Side-chain swaps in a minibinder against Ycf3

The target was Ycf3, a photosystem I assembly protein from cyanobacteria.

Target sequence: MPRSQRNDNFIDKSFTVMADLILKVLPTNRRAKEAFAYYRDGMSAQADGEYAEALENYEEALKLEDDPNDKAFILYNMALVFASNGEHAKALDLYSQALELNSKMPQALNNMAVIHHHLGSIAEEQGDADEADRRYDQAADFWGKAIRLAPNNYIEALNWLKTSGRGSADVYF

Starting binder sequence: SSLYTKSEVEQAYKKFLEKQEKKIDELMKELEEVVENKDDMSNEETKKKLEKIEKEIMEVKSALQ

This is the structural model for those sequences.
Amino acid sequence: MPRSQRNDNFIDKSFTVMADLILKVLPTNRRAKEAFAYYRDGMSAQADGEYAEALENYEEALKLEDDPNDKAFILYNMALVFASNGEHAKALDLYSQALELNSKMPQALNNMAVIHHHLGSIAEEQGDADEADRRYDQAADFWGKAIRLAPNNYIEALNWLKTSGRGSADVYF
Amino acid sequence: SSLYTKSEVEQAYKKFLEKQEKKIDELMKELEEVVENKDDMSNEETKKKLEKIEKEIMEVKSALQ
């Protein structure tokens, strides 16, 4: 579902304020502090729609970051930027890398499903039924995984799984 | 299990947003307490609390995006 600009702005600003507070008091080595600062600057640039700047900061954060879970969140944000720019293949690759490092990110699974569903709808409009079917099966697989991790967060996807006949029995609650 | 109506989907999303906004408020409050009390805490205690708060922030951010 699309977010309103006002709601997005409030949420993004809240994360920025919290990140600033963390940096203010974070008692850690210079390398870890630098990684977090690049991550914060990437988030700020992304919120401003400065996608090239966001990616530059996220790349620096990724170079400095050692924690797989923190790396996964950086990769996730980079995927969001590429997806926002219509670069679906790159976004899918980065979401996959994030999930390799943290397999419990239902939003990454959902976003991959959305991309595959979108690509399936394009293939369907072009009359490529085999490609459409393949993409919709991929969307169903990723949405099934997201629903299993967070059952109450993806009810619109659940409806689609039911009407398309692609969901497994364990997601038809 | 029947299909969810458009109204039910919209209501569920609003409830989800309210839950996440409350969590953001709670995290902000916890963080402000760490900042306010940092001189009474060891660096290790501060780091541990901040690491927990950071992970919760990332989870909320991921859920919203």
């Amino acid at each position: 579902m699309p977010r309103s600009q006002r709601n997005d702005n409030f949420i993004d600003k809240s994360f920025t304020v919290m990140a600033d507070l963390i940096l203010k008091v974070l008692p850690t080595n210079r390398r870890a502090k630098e990684a977090f600062a690049y991550y914060r600057d990437g988030m700020s640039a992304q919120a401003d729609g400065e996608y090239a700047e966001a990616l530059e900061n996220y790349e620096e954060a990724l170079k400095l970051e050692d924690d797989p879970n923190d790396k996964a969140f950086i990769l996730y944000n980079m995927a969001l930027v590429f997806a926002s720019n219509g670069e679906h293949a790159k976004a899918l690759d980065l979401y996959s890398q994030a999930l390799e490092l943290n397999s419990k990110m239902p939003q990454a699974l959902n976003n991959m499903a959305v991309i595959h569903h979108h690509l399936g709808s394009i293939a369907e409009e072009q009359g490529d039924a085999d490609e459409a079917d393949r993409r919709y099966d991929q969307a169903a697989d990723f949405w099934g995984k997201a629903i299993r991790l967070a059952p109450n967060n993806y009810i619109e996807a659940l409806n689609w799984l039911k009407t398309s006949g692609r969901g497994s029995a364990d997601v038809y609650f | 299990s029947s299909l969810y109506t458009k109204s039910e989907v919209e209501q569920a999303y609003k409830k989800f947003l309210e839950k996440q906004e409350k969590k953001i408020d709670e995290l902000m409050k916890e963080l402000e307490e760490v900042v306010e009390n940092k001189d009474d805490m060891s660096n290790e205690e501060t780091k541990k609390k901040l690491e927990k708060i950071e992970k919760e922030i990332m989870e909320v951010k991921s859920a919203l995006q």

Every structure and every effect on binding described here was predicted by computer, not measured.

The starting design was a 65-residue minibinder with a short leading loop and two helices. The loop and the beginning of the first helix lay against the target's Ile155, Asn159 and Lys162. Further along, both helices ran beside a largely hydrophobic target helix bearing Ile11, Phe15, Met18, Leu21, Ile22 and Val25. The binder's second helix began at the target's Pro27, passed its Phe36, Asp67 and Asp70, and ended near its Phe73 and Tyr76. Each round made one swap in the template, meaning the best design up to that point, and was judged against it.

1. K47L put leucine in place of a lysine that rested on the target's Pro27, early in the binder's second helix. Predicted affinity was essentially unchanged, and the template stayed. Leucine leaned on the same proline, suggesting that the hydrocarbon part of lysine already supplied what this contact needed.

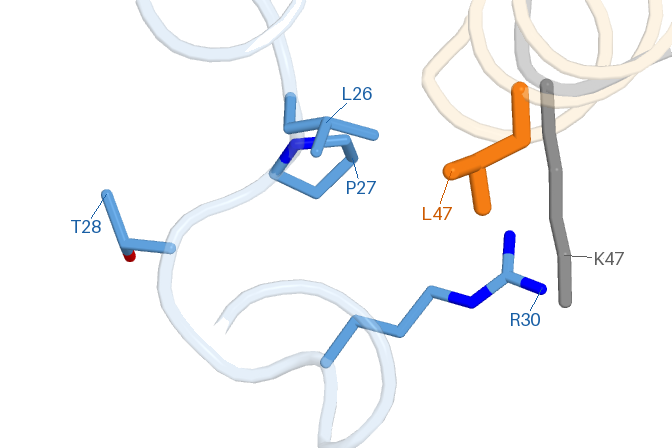
K47L beside the target's Leu26, Pro27, Thr28 and Arg30, with the old side chain in gray, the new one in orange and target residues in blue. Here and below, any dashes link polar atoms that lie close in one sampled model; only those that persist from model to model count as bonds in the text.

2. E54K reversed the charge of a second-helix glutamate that lay against the target's Phe36 and near its Asp70. Predicted affinity rose sharply, and this variant became the template. Lysine kept the Phe36 contact and formed a salt bridge with Asp70, so the likely reason was that repulsion between two acids had become attraction. The binder's Glu51 also met the target's Leu26, and its Leu64 gained a backbone hydrogen bond to the target's Arg3.

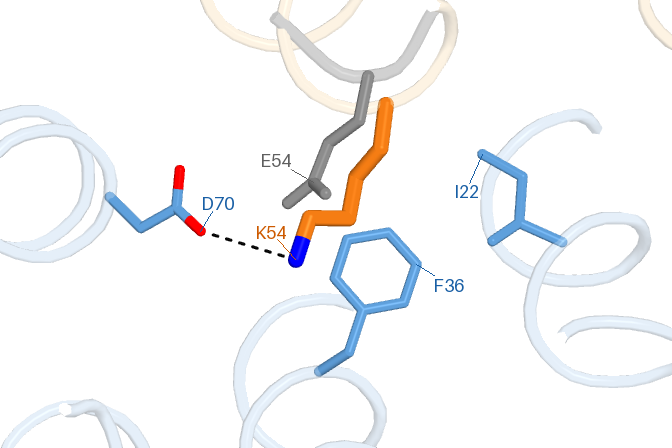
E54K with the target's Ile22, Phe36 and Asp70.

3. E10P placed proline in the first helix, where glutamate had touched the target's Met1. The swap was predicted to diminish binding greatly and was dropped. Proline made no lasting target contact, the binder's Ser1 and Ser2 lost their hydrogen bonds to the target's Lys162, and its Val9 left the target's Ile155. Proline lacks the amide hydrogen that helical bonding requires, so it probably distorted this end of the binder.

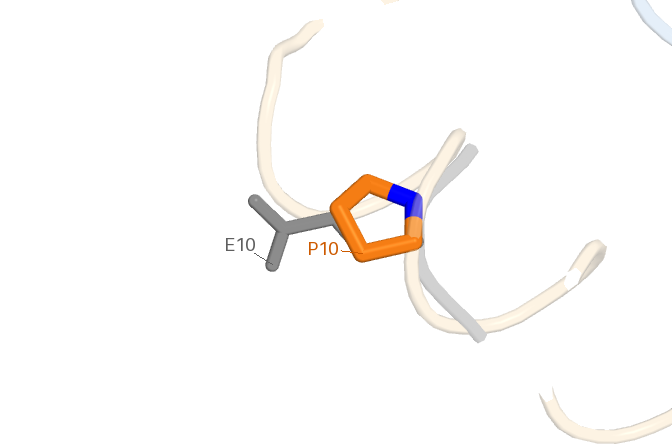
E10P with the old binder overlaid on the new pose and no target residue near enough to draw.

4. E21T exchanged a first-helix glutamate, which only grazed the target's Asn7, for threonine. Predicted affinity held level, so glutamate stayed. Threonine brushed the target's Phe10 instead, and neither side chain seemed engaged enough to matter much.

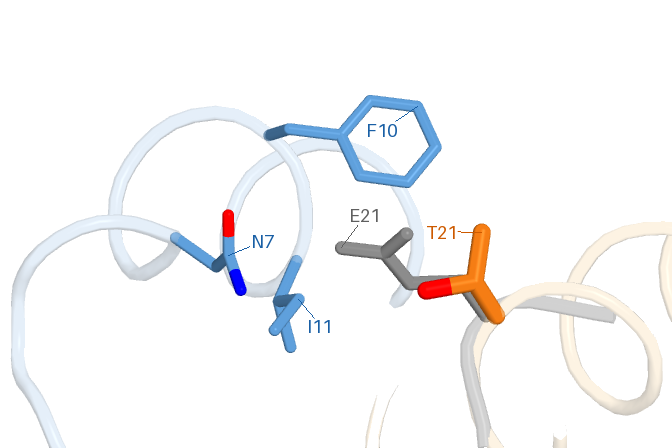
E21T near the target's Asn7, Phe10 and Ile11.

5. Y4P altered the leading loop, where tyrosine lay against the target's Ile155 and Asn159 and made a backbone hydrogen bond to the latter. Predicted affinity fell steeply, and the template kept tyrosine. Proline only skimmed those residues, and the hydrogen bond vanished, as did those from the binder's Ser1 and Ser2 to the target's Lys162. Farther off, the binder's Ile24 left the target's Phe15, while its Lys61 paired with the target's Asp12. Removing the aromatic ring and constraining the backbone may both have unseated the loop.

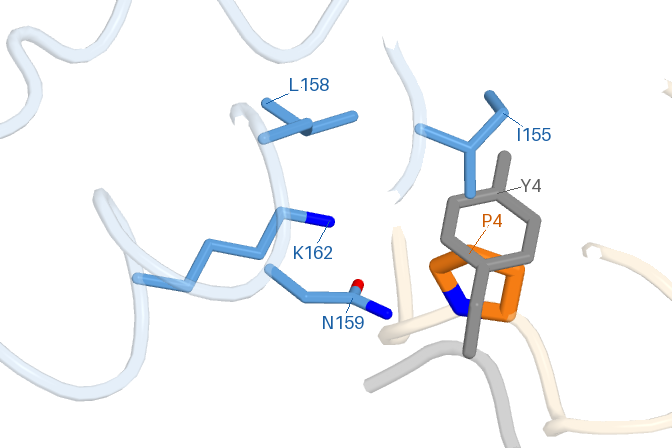
Y4P among the target's Ile155, Leu158, Asn159 and Lys162.

6. K55A trimmed a second-helix lysine that formed salt bridges with the target's Asp67 and Asp70. There was little change in predicted binding, and the swap was not kept. Alanine had no consistent partner on the target. Exposed salt bridges often gain little over the same charges surrounded by water, which might explain why these were dispensable.

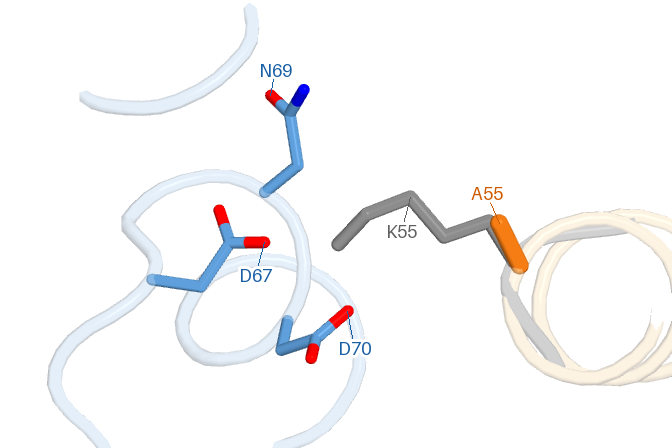
K55A with the target's Asp67, Asn69 and Asp70.

7. S1D introduced aspartate at the binder's first position, where serine had hydrogen bonded to the target's Lys162. Predicted affinity hardly moved, leaving the template as it was. Aspartate made only glancing contact with the target's Lys162 and Tyr172. A chain end was perhaps too mobile to hold a useful charge pair.

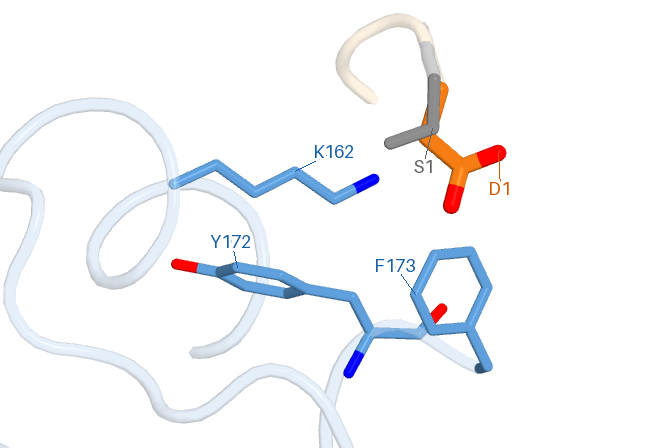
S1D near the target's Lys162, Tyr172 and Phe173.

8. A63L enlarged an alanine near the end of the second helix that just reached the target's Gln107. The swap was predicted to boost binding and joined E54K in the template. Leucine settled against Gln107, while the binder's Leu64 lost its backbone hydrogen bond to the target's Arg3. The longer side chain plausibly helped by covering more surface, since even polar glutamine has methylene groups to lean on.

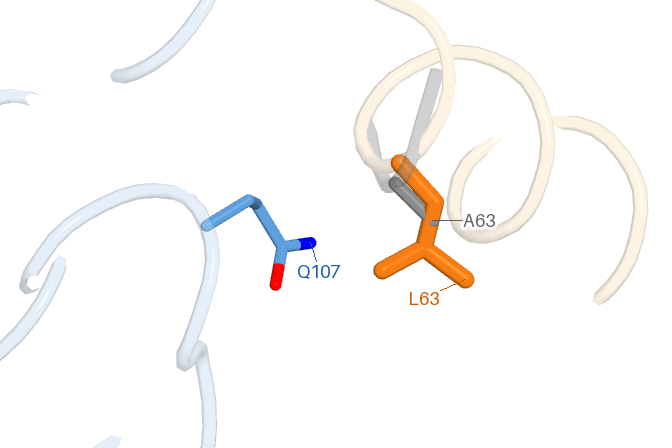
A63L beside the target's Gln107.

9. T46L replaced a threonine that sat against the target's Pro27, early in the second helix. Predicted affinity stayed about the same, and threonine was retained. Leucine made the same local contact. At the helix's far end, the binder's Ser62 and Leu63 lost their contacts with the target's Gln107 at no evident cost, a reason to treat the packing explanation for A63L cautiously.

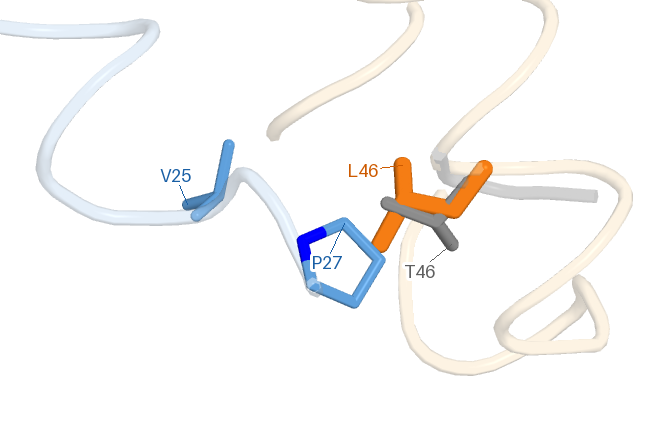
T46L with the target's Val25 and Pro27.

10. K61Y brought tyrosine to a second-helix position where lysine lay against the target's Phe15 and Met43. Predicted affinity rose, and the swap was carried forward. Tyrosine kept both partners, added the target's Ile11 and Met18, and hydrogen bonded to the target backbone at Ile11 and Phe15, although the binder's Ile24 and Val60 lost touch with Phe15. An aromatic ring probably filled this hydrophobic site better than a charged chain did, with the backbone satisfying its hydroxyl.

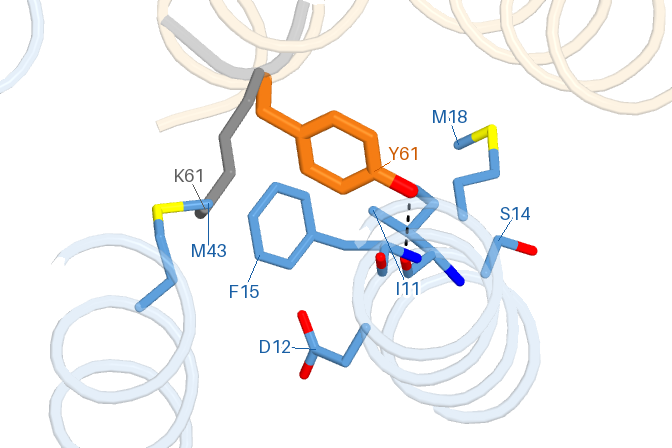
K61Y among the target's Ile11, Asp12, Ser14, Phe15, Met18 and Met43.

11. V35A shortened a valine late in the first helix that touched the target's Val25. The effect on predicted binding was negligible, so the template stood. Alanine still reached Val25 and also met the target's Leu21, suggesting that the helices ran close enough here for a methyl group to serve.

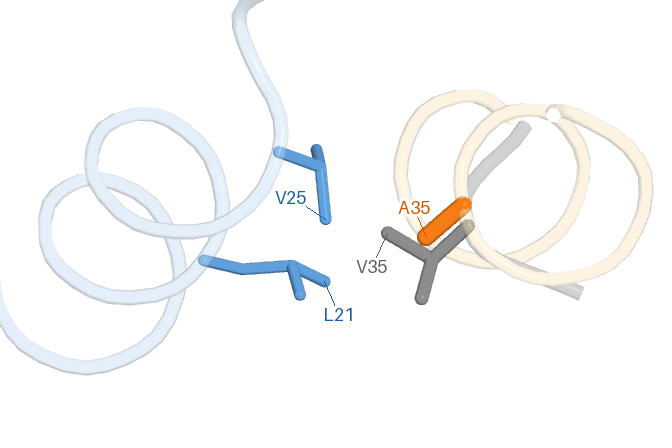
V35A next to the target's Leu21 and Val25.

12. L31Y substituted tyrosine for a first-helix leucine that nestled among the target's Met18, Leu21 and Ile22. This was predicted to diminish binding, and leucine stayed. Tyrosine contacted the target's Leu21 and Val25 and hydrogen bonded to the Leu21 backbone, but gave up Met18 and Ile22. The binder's Met28 also left the target's Ser14 and Val17, and its Lys38 left Val25, though its Met58 gained the target's Phe36. The ring was probably too bulky for the site, disturbing more packing than a hydrogen bond could repay.

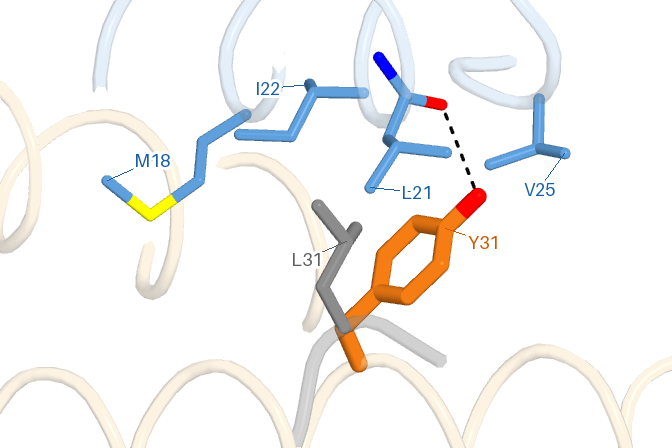
L31Y with the target's Met18, Leu21, Ile22 and Val25.

13. D25G removed the side chain of a first-helix aspartate that lightly brushed the target's Phe10. Predicted affinity was much as before, and the swap was set aside. Glycine made no persistent target contact. Although glycine tends to loosen helices, this peripheral position appeared to tolerate it.

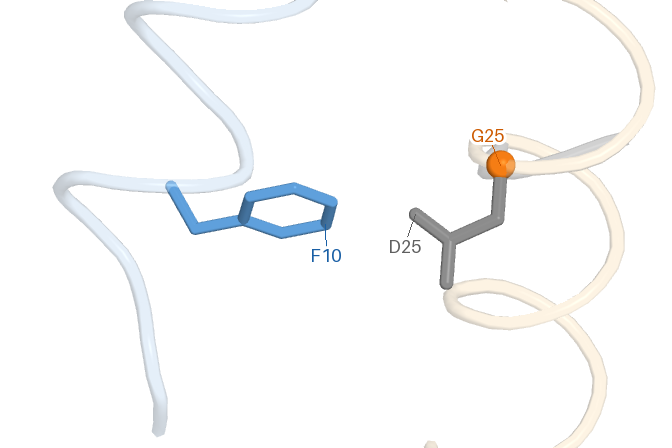
D25G near the target's Phe10.

14. K55N returned to the binder lysine that bridged to the target's Asp67 and Asp70, this time with asparagine. No appreciable change in binding was predicted, and lysine remained. Asparagine merely grazed the target's Asn69 and Asp70, while the distant binder residues Tyr13 and Leu17 picked up the target's Pro2 and Arg3, respectively. Together with K55A, this suggested that the salt bridges here contributed little overall.

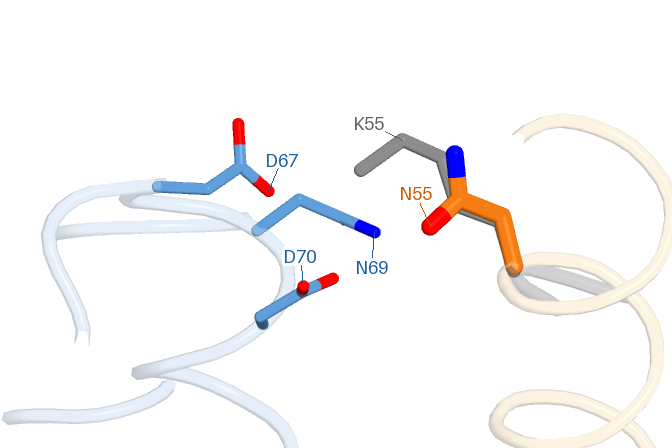
K55N beside the target's Asp67, Asn69 and Asp70.

15. E8Y put tyrosine early in the first helix, where glutamate had scarcely reached the target's Ile155. Predicted affinity remained level, and the template was unchanged. The ring lay against Ile155, but the leading loop traded contacts: the binder's Ser2 lost its backbone hydrogen bond to the target's Lys162, while its Leu3 gained one to the target's Asn159 and shifted its packing to the target's Leu158. Gains and losses may have cancelled.

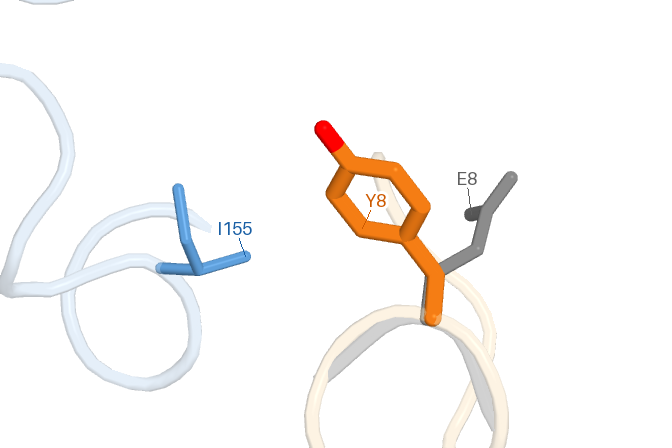
E8Y with the target's Ile155.

16. M28R placed arginine at a first-helix position where methionine touched the target's Ser14, Val17 and Met18. The swap was predicted to be roughly neutral and was not adopted. Arginine held only Met18, but the binder's Tyr13 gained a hydrogen bond to the target's Arg6, and its Met58 met the target's Phe36. Arginine's long hydrocarbon stem may have partly stood in for methionine.

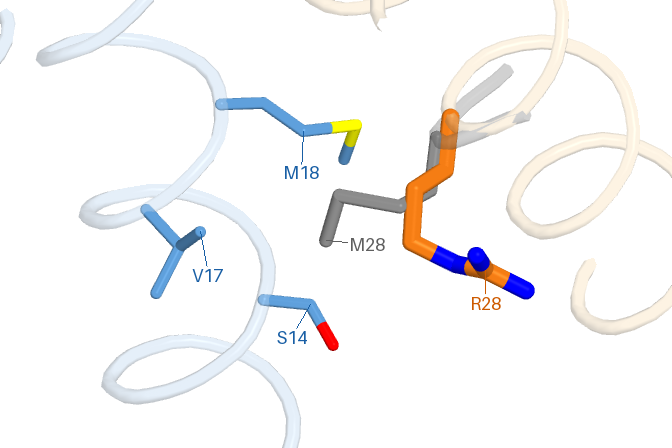
M28R alongside the target's Ser14, Val17 and Met18.

17. N43M exchanged an asparagine at the start of the binder's second helix, resting on the target's Pro27, for methionine. Predicted binding showed no real shift, so asparagine stayed. Methionine touched the same proline, while the binder's Met58 gained the target's Phe36 and its Lys38 lost the target's Val25. As at binder positions 46 and 47, a more hydrophobic side chain seemed to find little extra to grip.

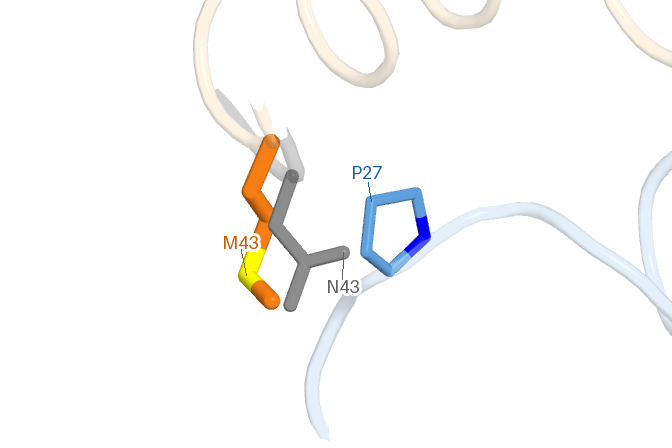
N43M next to the target's Pro27.

18. A12Q lengthened a first-helix alanine that sat against the target's Ile155. Predicted affinity was about equal to the template's, and the swap was left out. Glutamine kept Ile155, reached the target's Asn153 and hydrogen bonded to the target backbone at Asn152. That bond may only have replaced those the same groups would otherwise make with water.

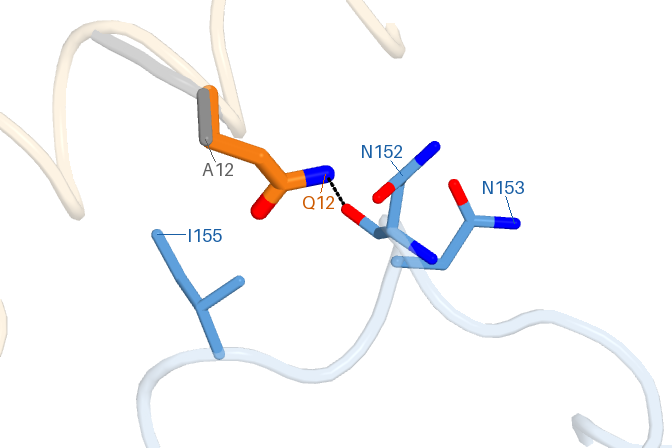
A12Q with the target's Asn152, Asn153 and Ile155.

19. L64M changed the leucine at the end of the second helix, which leaned on the target's Ile11, to methionine. Predicted affinity held steady, and leucine was kept. Methionine made the same contact, so the two similarly sized hydrophobic residues appeared interchangeable. The binder's Lys54 lost touch with the target's Ile22 without apparent consequence.

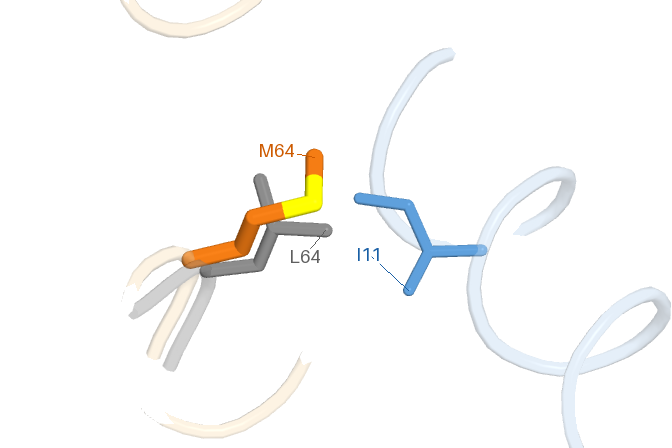
L64M beside the target's Ile11.

The best design overall carried E54K, A63L and K61Y. Its predicted affinity was far above that of the start, and its interface was modelled with confidence.

Final binder sequence: SSLYTKSEVEQAYKKFLEKQEKKIDELMKELEEVVENKDDMSNEETKKKLEKIKKEIMEVYSLLQ

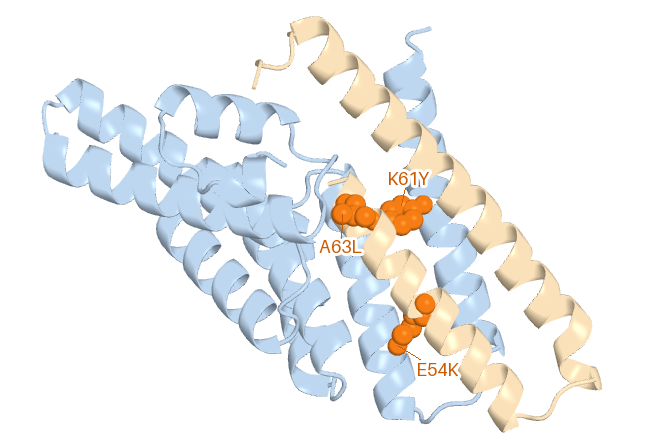
The whole final complex, with the target in pale blue, the binder in pale orange and the side chains that differ from the start as orange spheres.

Against Ycf3, the predictions favored three features of the binder's second helix. The largest gain came from a positive side chain in place of an acid at position 54, facing the target's Asp70. Position 61 favored tyrosine, with its ring among the target's Ile11, Phe15, Met18 and Met43 and its hydroxyl reaching the backbone. Position 63, near the target's Gln107, favored leucine over alanine, although the reason was less certain.

The predictions were largely indifferent to added hydrophobicity around the target's Pro27 and to the salt bridges from binder position 55. They favored keeping a compact aliphatic residue such as leucine at binder position 31, against the target's Met18, Leu21 and Ile22, and keeping the binder's Tyr4 and its loop seated along the target's Ile155, Asn159 and Lys162. They argued against an acid at binder position 54, a bulky tyrosine at 31, and proline at 4 or 10.